# Editing a nanobody against a tick BACK domain-containing protein

Target, a BACK domain-containing protein from Ixodidae: MHGVLVENVAMLYAAAIKFEAKDLEEFCFRFAMNHLTAVVQTDAFHKLEESAVKSFITKAAVYGAFKY

Starting nanobody, numbered sequentially along its chain: QVQLQESGGGLVQAGGSLRLSCAASGGTSSIFFMGWFRQAPGKEREFVAASLVGDGGPYYADSVRGRFTISRDNAKNTVYLEMNSLKPEDTAVYYCAAATSDDYGSYDLEELFFWGQGTQVTVSS

In silico complex, binder last:
Amino acid sequence: MHGVLVENVAMLYAAAIKFEAKDLEEFCFRFAMNHLTAVVQTDAFHKLEESAVKSFITKAAVYGAFKY
Amino acid sequence: QVQLQESGGGLVQAGGSLRLSCAASGGTSSIFFMGWFRQAPGKEREFVAASLVGDGGPYYADSVRGRFTISRDNAKNTVYLEMNSLKPEDTAVYYCAAATSDDYGSYDLEELFFWGQGTQVTVSS
Repeated sequence: MHGVLVENVAMLYAAAIKFEAKDLEEFCFRFAMNHLTAVVQTDAFHKLEESAVKSFITKAAVYGAFKY
Repeated sequence: QVQLQESGGGLVQAGGSLRLSCAASGGTSSIFFMGWFRQAPGKEREFVAASLVGDGGPYYADSVRGRFTISRDNAKNTVYLEMNSLKPEDTAVYYCAAATSDDYGSYDLEELFFWGQGTQVTVSS
């Protein structure tokens, strides 16, 4: 995978939330989960507003990304 | 530095069809998103449809799914929106949007996109 989406998907995720683009939001989330280590280290992820980060973490918990 | 040129808007009766086009120029190799948004008078701009680089897409707002089709001609850096079964509530200015790598000045999400000037679609009842 060449990887403009890895670099940018976090901001696209936030945009999808803002514009209520549900299918795009779900794609961005699933893509980010499949490339999580890389996505969380991107400039796009670091520039997210707090609300978008909270949304991402909450969805990740529901998705089952975190273990006890 | 991406420039977007929309065309294809107009007046159409309910149940009719229109095809919008948006051609991108300048810096187009870094585009990873092309899509359509719309804004009716007095309302906020809302998402309509999008195409992403690679196999990403198409994606649609619930209100247009099944009626609108987005397609892309990568050779021309052009995205199309075929609008069928149009309803009066589809009346809006339709804006093409594109996003490129590394162009986030602030955390303002509207700065993510380059926007066209818009094309009016009016659906009469």

Every structure and every change in binding described here is a computer prediction, not a measurement.

## Mutant 1

What do T100F, Y104K and Y107F do to CDR3? The mutant ranks far worse than the starting design, which remains the incumbent. Tyr104 lies against the target's Met11 and Ala44, and lysine keeps neither contact. Phe100 loses threonine's faint touch on target Asn8, while Phe107 holds Lys47 and adds Met11. The binder's Asp62 also nears the target's Asp23, so charge repulsion may compound the lost packing.

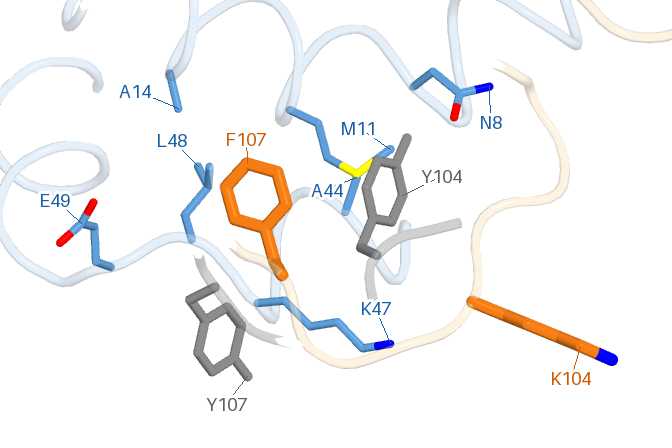
Y107F and Y104K near target Met11, Ala44 and Lys47, with old side chains gray, new ones orange and target residues blue. The close-ups each come from a single predicted structure, whose polar contacts are dashed; the discussion ignores those that don't recur across predictions.

## Mutant 2

How does the design take F33D, Y59R and T100N? It ranks far worse, with no reliable placement on the target. In the incumbent, CDR1's Phe33 covers target Leu12, and CDR2's Tyr59 rests on Asp23, Leu24 and Phe27. Putting charges against these largely greasy surfaces is a plausible cause.

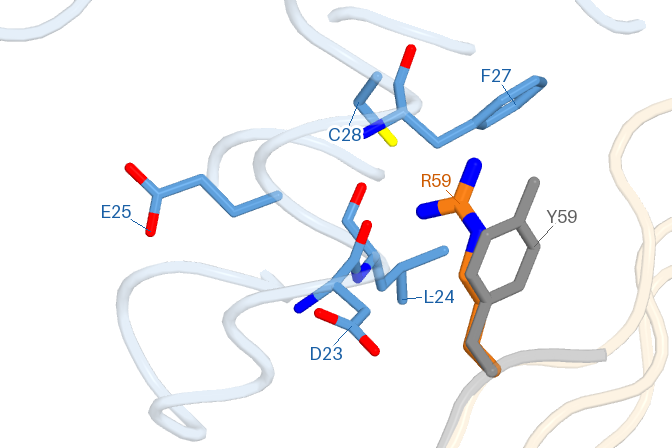
Y59R near target Asp23, Leu24 and Phe27, with the mutant overlaid on the incumbent's pose.

## Mutant 3

What comes of F33M, L52I and V53L? By the model, binding is far less likely, and the complex is uncertain. The original residues meet the target's Leu12, Phe27 and, lightly, Leu5, respectively. All the replacements are hydrophobic, which suggests that shape matters as well as greasiness.

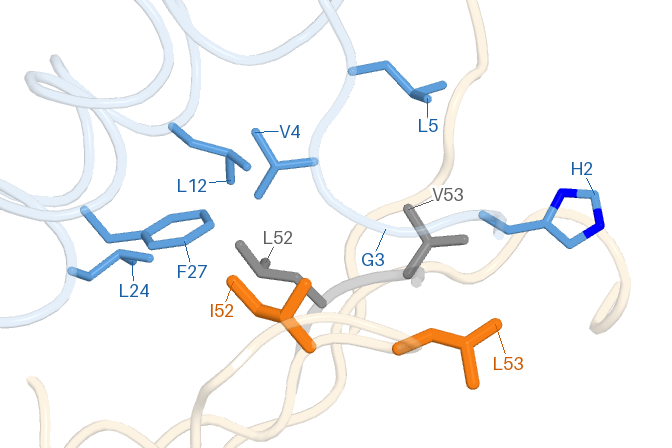
L52I and V53L beside target Leu5, Leu24 and Phe27.

## Mutant 4

Where do D55Y, Y104S and L112Q leave the design? It ranks far worse and finds no dependable pose. Asp55 in CDR2 has no lasting contact to lose, but Tyr104 and Leu112 both cover the target's Met11, and Leu112 also meets Leu12. Polar replacements may leave that patch poorly buried.

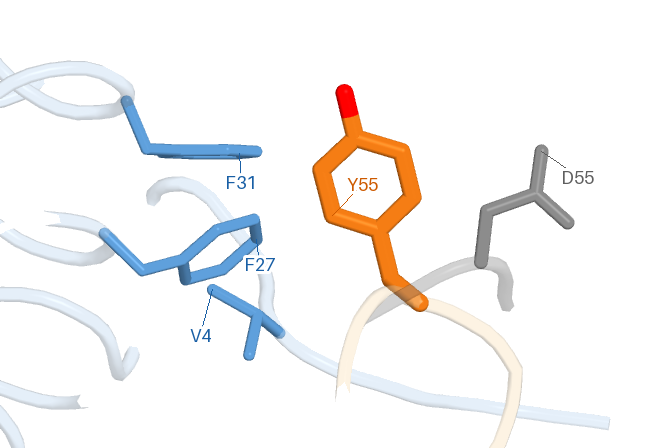
D55Y with target Val4, Phe27 and Phe31.

## Mutant 5

What happens with F33V, D102G and Y107R? The mutant ranks far worse and docks differently. Val33 only grazes target Leu12, which the larger phenylalanine covers. Position 107 leaves the target's Lys47, where arginine could be repelled, and brushes Asp23 instead. Position 102 stays off the target.

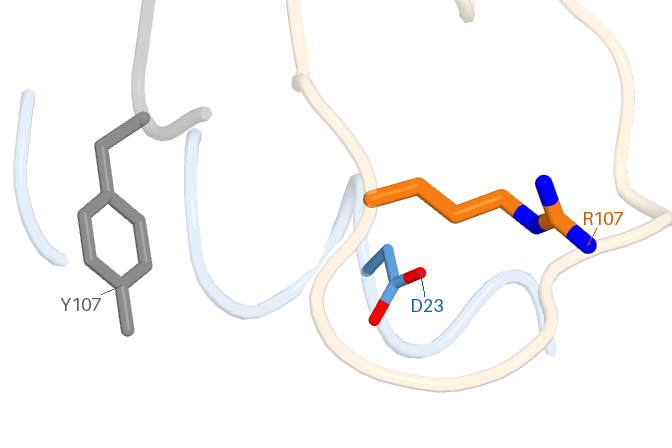
Y107R near target Asp23, with the incumbent overlaid on the mutant's pose.

## Mutant 6

How do D102Y, Y104W and L112E fare in CDR3? The model finds binding far less likely and cannot place the nanobody with confidence. Asp102 holds nothing on the target, and position 104 stays aromatic. A likely liability is Glu112, a charge where leucine meets the target's nonpolar Met11 and Leu12.

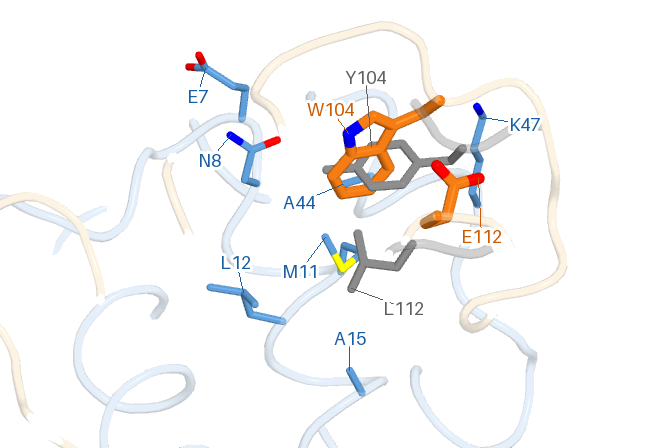
Y104W and L112E near target Met11, Leu12 and Ala44.

## Mutant 7

What is the effect of V53P, G56E and Y107H? The mutant ranks worse. In CDR2, Pro53 trades a light touch on target Leu5 for contact with Met1, and Glu56 reaches Phe27. His107 only skims Met11 and Lys47, where tyrosine rests against the lysine. The new contacts may be poor bargains, since an acid gains little from an aromatic face.

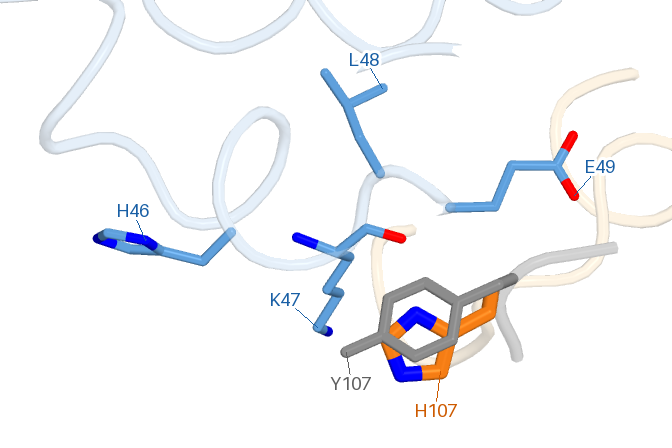
Y107H beside target His46, Lys47 and Leu48.

## Mutant 8

What follows from F32G, Y107D and L109T? The design ranks far worse, and its docking is unresolved. Glycine removes the CDR1 ring that meets target Val4 and Asn8, and aspartate replaces the ring beside Lys47. Threonine is shorter and more polar than Leu109, which spans the target's Ala14, Ala15 and Lys18. The combined loss of packing may be too much.

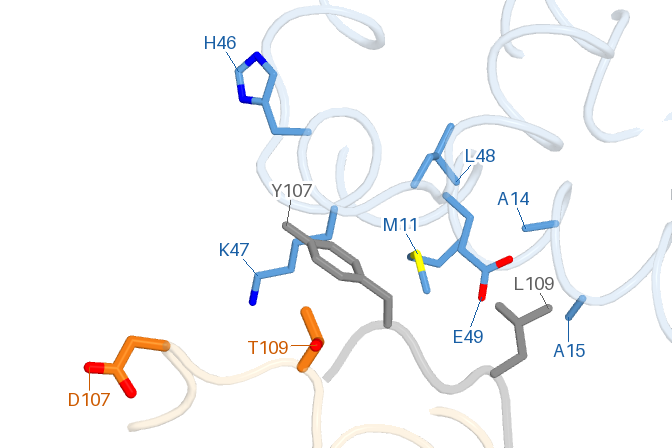
L109T and Y107D near target Ala14, Ala15 and Lys47, with the mutant overlaid on the incumbent's pose.

## Mutant 9

How does the model judge L52M, S101R and Y104Q? It rates binding far less likely and offers no trustworthy complex. The edits alter Leu52's fit against target Phe27, put a bulky charge where Ser101 grazes Val4 and Asn8, and remove the ring beside Met11. Their effects cannot be separated.

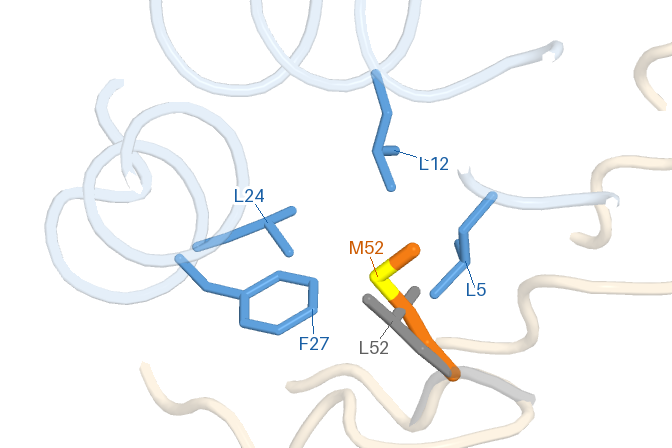
L52M near target Leu24 and Phe27, with the mutant overlaid on the incumbent's pose.

## Mutant 10

What do Y59S, S101N and Y104W bring? The mutant ranks far worse. Asn101 hydrogen-bonds to target Asn8, and Trp104 extends its reach to Glu7, Asn8 and Lys47. However, Ser59 no longer reaches the target's Phe27, and the binder's Phe32 slips off Val4. Those hydrophobic losses may outweigh the additions.

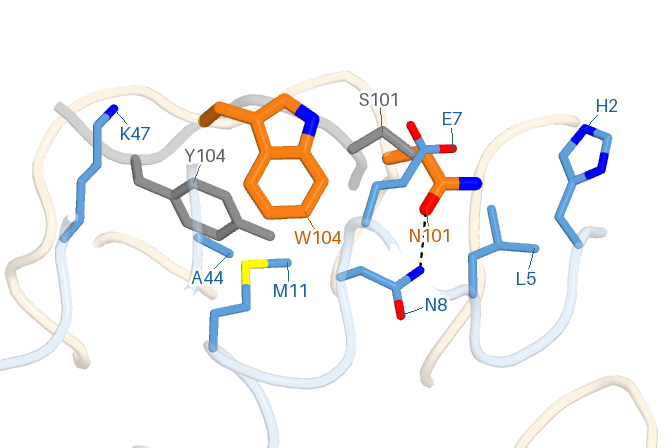
Y104W and S101N among target Glu7, Asn8, Met11 and Lys47.

## Mutant 11

What becomes of the design with G56A, Y107F and F113H? It ranks far worse, without a settled binding mode. Gly56 has no stable contact, and Y107F removes only a hydroxyl from the ring by target Lys47. Histidine may be too polar to replace Phe113 against the target's Ala15, though no edit is tested alone.

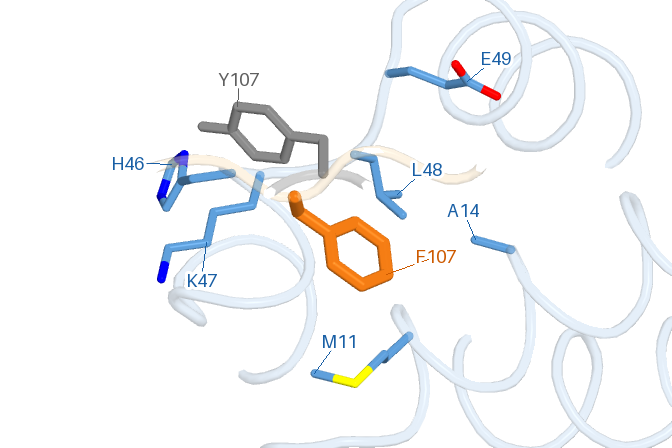
Y107F near target Met11 and Lys47.

## Mutant 12

How are F32L, L52M and Y104F received? Predicted binding is far less likely, and no pose is convincing. The original residues touch target Val4 and Asn8, Phe27, and Met11 and Ala44, respectively. These edits are chemically mild, and the contacts do not explain so large a drop.

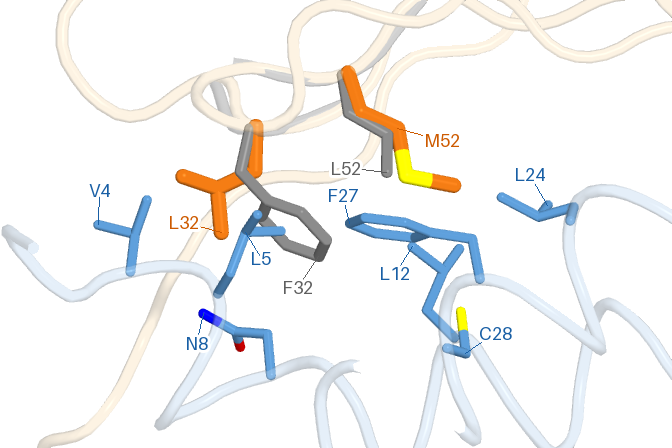
L52M and F32L near target Val4, Asn8 and Phe27, with the mutant overlaid on the incumbent's pose.

## Mutant 13

What results from S101Y, E110I and F113L in CDR3? The mutant ranks far worse and cannot be positioned reliably. Isoleucine cannot keep Glu110's salt bridge to target Lys18, leucine offers Ala15 less surface than Phe113 does, and Tyr101 may crowd Val4 and Asn8. Any of these could contribute.

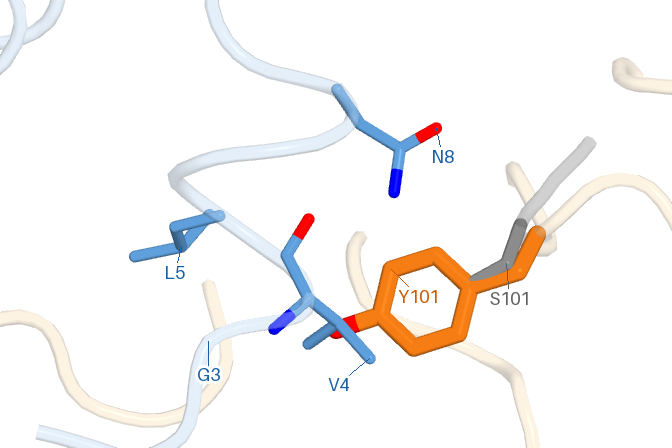
S101Y near target Val4 and Asn8, with the mutant overlaid on the incumbent's pose.

## Mutant 14

What do D55Y, Y59F and Y107D do together? The mutant ranks better and becomes the incumbent, carrying all three edits forward. Where Asp55 has no lasting contact, Tyr55 nestles against the target's Met1, His2, Leu5, Phe27 and Phe31 and hydrogen-bonds to the backbone of Met1 and Leu5. Phe59 keeps tyrosine's contacts with target Asp23, Leu24 and Phe27, while Asp107 only brushes Lys47.

Burying a ring in that hydrophobic patch is the likeliest source of the gain. Yet D55Y also appears in mutant 4, and Y107D in mutant 8, so the accompanying edits evidently matter.

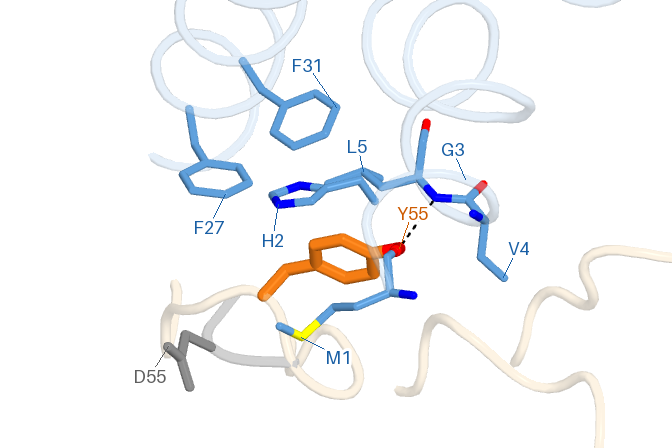
D55Y among target Met1, His2, Leu5, Phe27 and Phe31.

## Mutant 15

How do Y104D, S106N and L112F play out in CDR3? By the model, binding is more likely, and the mutant takes over as incumbent with all three edits. Phe112 meets the target's Met11 and Leu12 as leucine does, perhaps covering them more fully. Tyr104 has already left the target in the previous design, which may be why aspartate is tolerated there.

Asn106 lightly touches target Lys47, and the binder's Asp107 now forms a salt bridge with it. Framework Arg45 gains target Phe19, while Tyr55 lets go of His2.

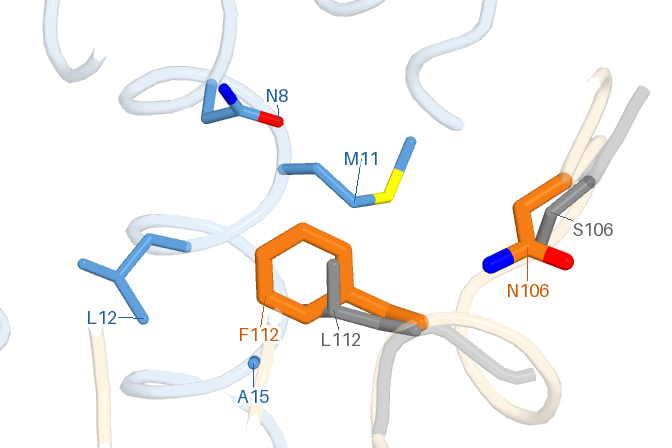
L112F and S106N, with target Asn8, Met11, Leu12 and Ala15.

## Mutant 16

What happens under Y55I, F59R and L109R? The design ranks far worse, with no credible docking. Isoleucine lacks Tyr55's ring and its hydrogen bond to the backbone of target Leu5. The arginines bring charge to the target's Leu24 and Phe27 and to the surface around Ala14 and Ala15, where Lys18 may also repel Arg109.

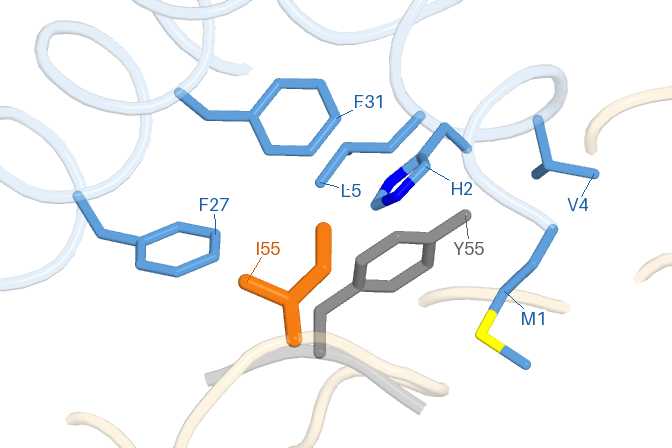
Y55I near target Leu5, Phe27 and Phe31, with the mutant overlaid on the incumbent's pose.

## Mutant 17

Where do Y55M, F59W and D107E take the design? It ranks worse than the incumbent. Met55 touches target Met1, His2 and Leu5 but gives up Phe27, Phe31 and the backbone hydrogen bond. Trp59 keeps the same partners as phenylalanine, and Glu107 lies against target Lys47 without the salt bridge. The binder's Leu52 also loses Leu12. The lost aromatic and polar contacts probably share the cost.

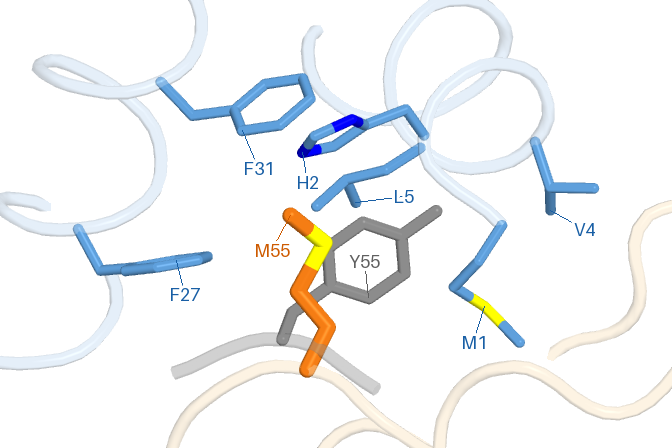
Y55M with target Met1, His2, Leu5, Phe27 and Phe31.

## Mutant 18

What do Y55F, F112N and F113S change? The model makes binding far less likely and puts the nanobody in another orientation. Phe55 moves to the target's Asn8, Met11, Asp43 and Ala44. Asn112 leaves Met11 and Leu12 to hydrogen-bond with Lys18, and Ser113 exchanges Ala15 for Lys18 while keeping Phe19. Losing the CDR3 rings, Tyr55's hydroxyl or both may unseat the original pose.

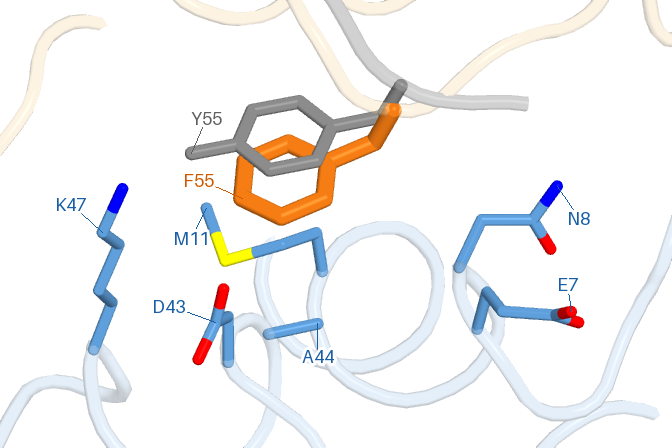
Y55F near target Asn8, Met11 and Asp43, with the incumbent overlaid on the mutant's pose.

## Mutant 19

How do F32N, M34V and N106S turn out? The mutant ranks better and replaces the incumbent. Phe32 lies against target Val4, Leu5 and Asn8, whereas Asn32 sits by Gly3 and hydrogen-bonds to Asn8. An amide may suit this partly polar edge, which glycine and leucine in earlier mutants could not hydrogen-bond to through a side chain. Position 34 stays off the target, and the restored Ser106 still grazes Lys47.

The binder's Thr100 backbone also bonds to Asn8, Tyr55 regains His2, and Leu52 trades Leu12 for Leu24. Asp107's salt bridge and Arg45's contact with Phe19 are lost.

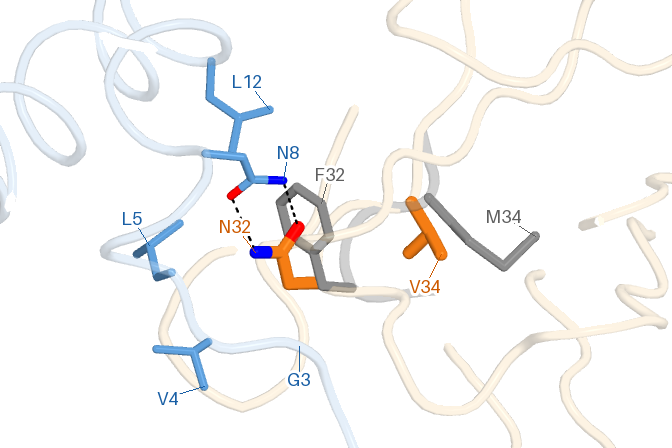
F32N and M34V near target Gly3, Val4 and Asn8.

## What the target wants from a binder

Mutant 19 is the best design overall. It ranks far better than the start, has a confidently predicted interface, and carries F32N, M34V, D55Y, Y59F, Y104D, Y107D and L112F.

Its sequence: QVQLQESGGGLVQAGGSLRLSCAASGGTSSINFVGWFRQAPGKEREFVAASLVGYGGPFYADSVRGRFTISRDNAKNTVYLEMNSLKPEDTAVYYCAAATSDDDGSDDLEEFFFWGQGTQVTVSS

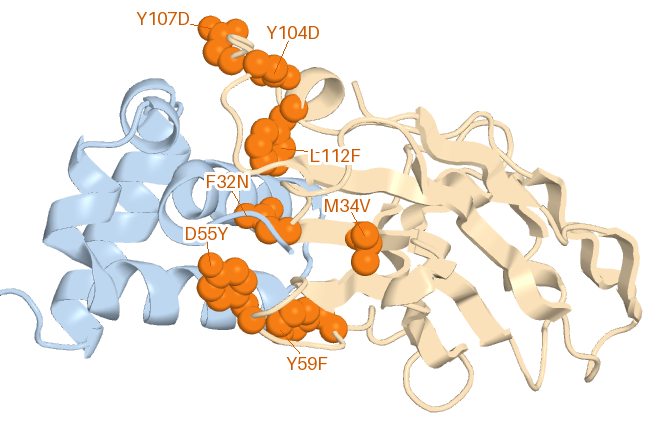
The whole final complex, with the target pale blue, the binder pale orange and side chains that differ from the start as orange spheres.

The predictions favor hydrophobic cover for the target's helices. In CDR2, that means tyrosine at 55, whose ring meets target Leu5, Phe27 and Phe31 and which hydrogen-bonds to the Leu5 backbone, along with Leu52 and an aromatic at 59 over Leu24 and Phe27. The binder's Phe33, Leu109, Phe112 and Phe113 together cover target Met11, Leu12, Ala14 and Ala15, while framework Phe37 and Phe47 meet Phe19 and Ala21.

At the edges, the model favors polar partners. Binder residues 29 to 31 pair backbone to backbone with target His2 and Gly3, and Asn32 and the Thr100 backbone bond to Asn8. Arg65 forms a salt bridge with target Asp23. Asp107 lies against target Lys47, and Asp103 bridges to it despite sitting near the like-charged Asp43.

The predictions argue against charged or small polar residues at binder positions 33, 59, 109, 112 and 113, and against replacing Tyr55. Even conservative swaps at Leu52 appear only in mutants that rank far worse. Because the edits always come in groups, these preferences are inferences rather than isolated effects.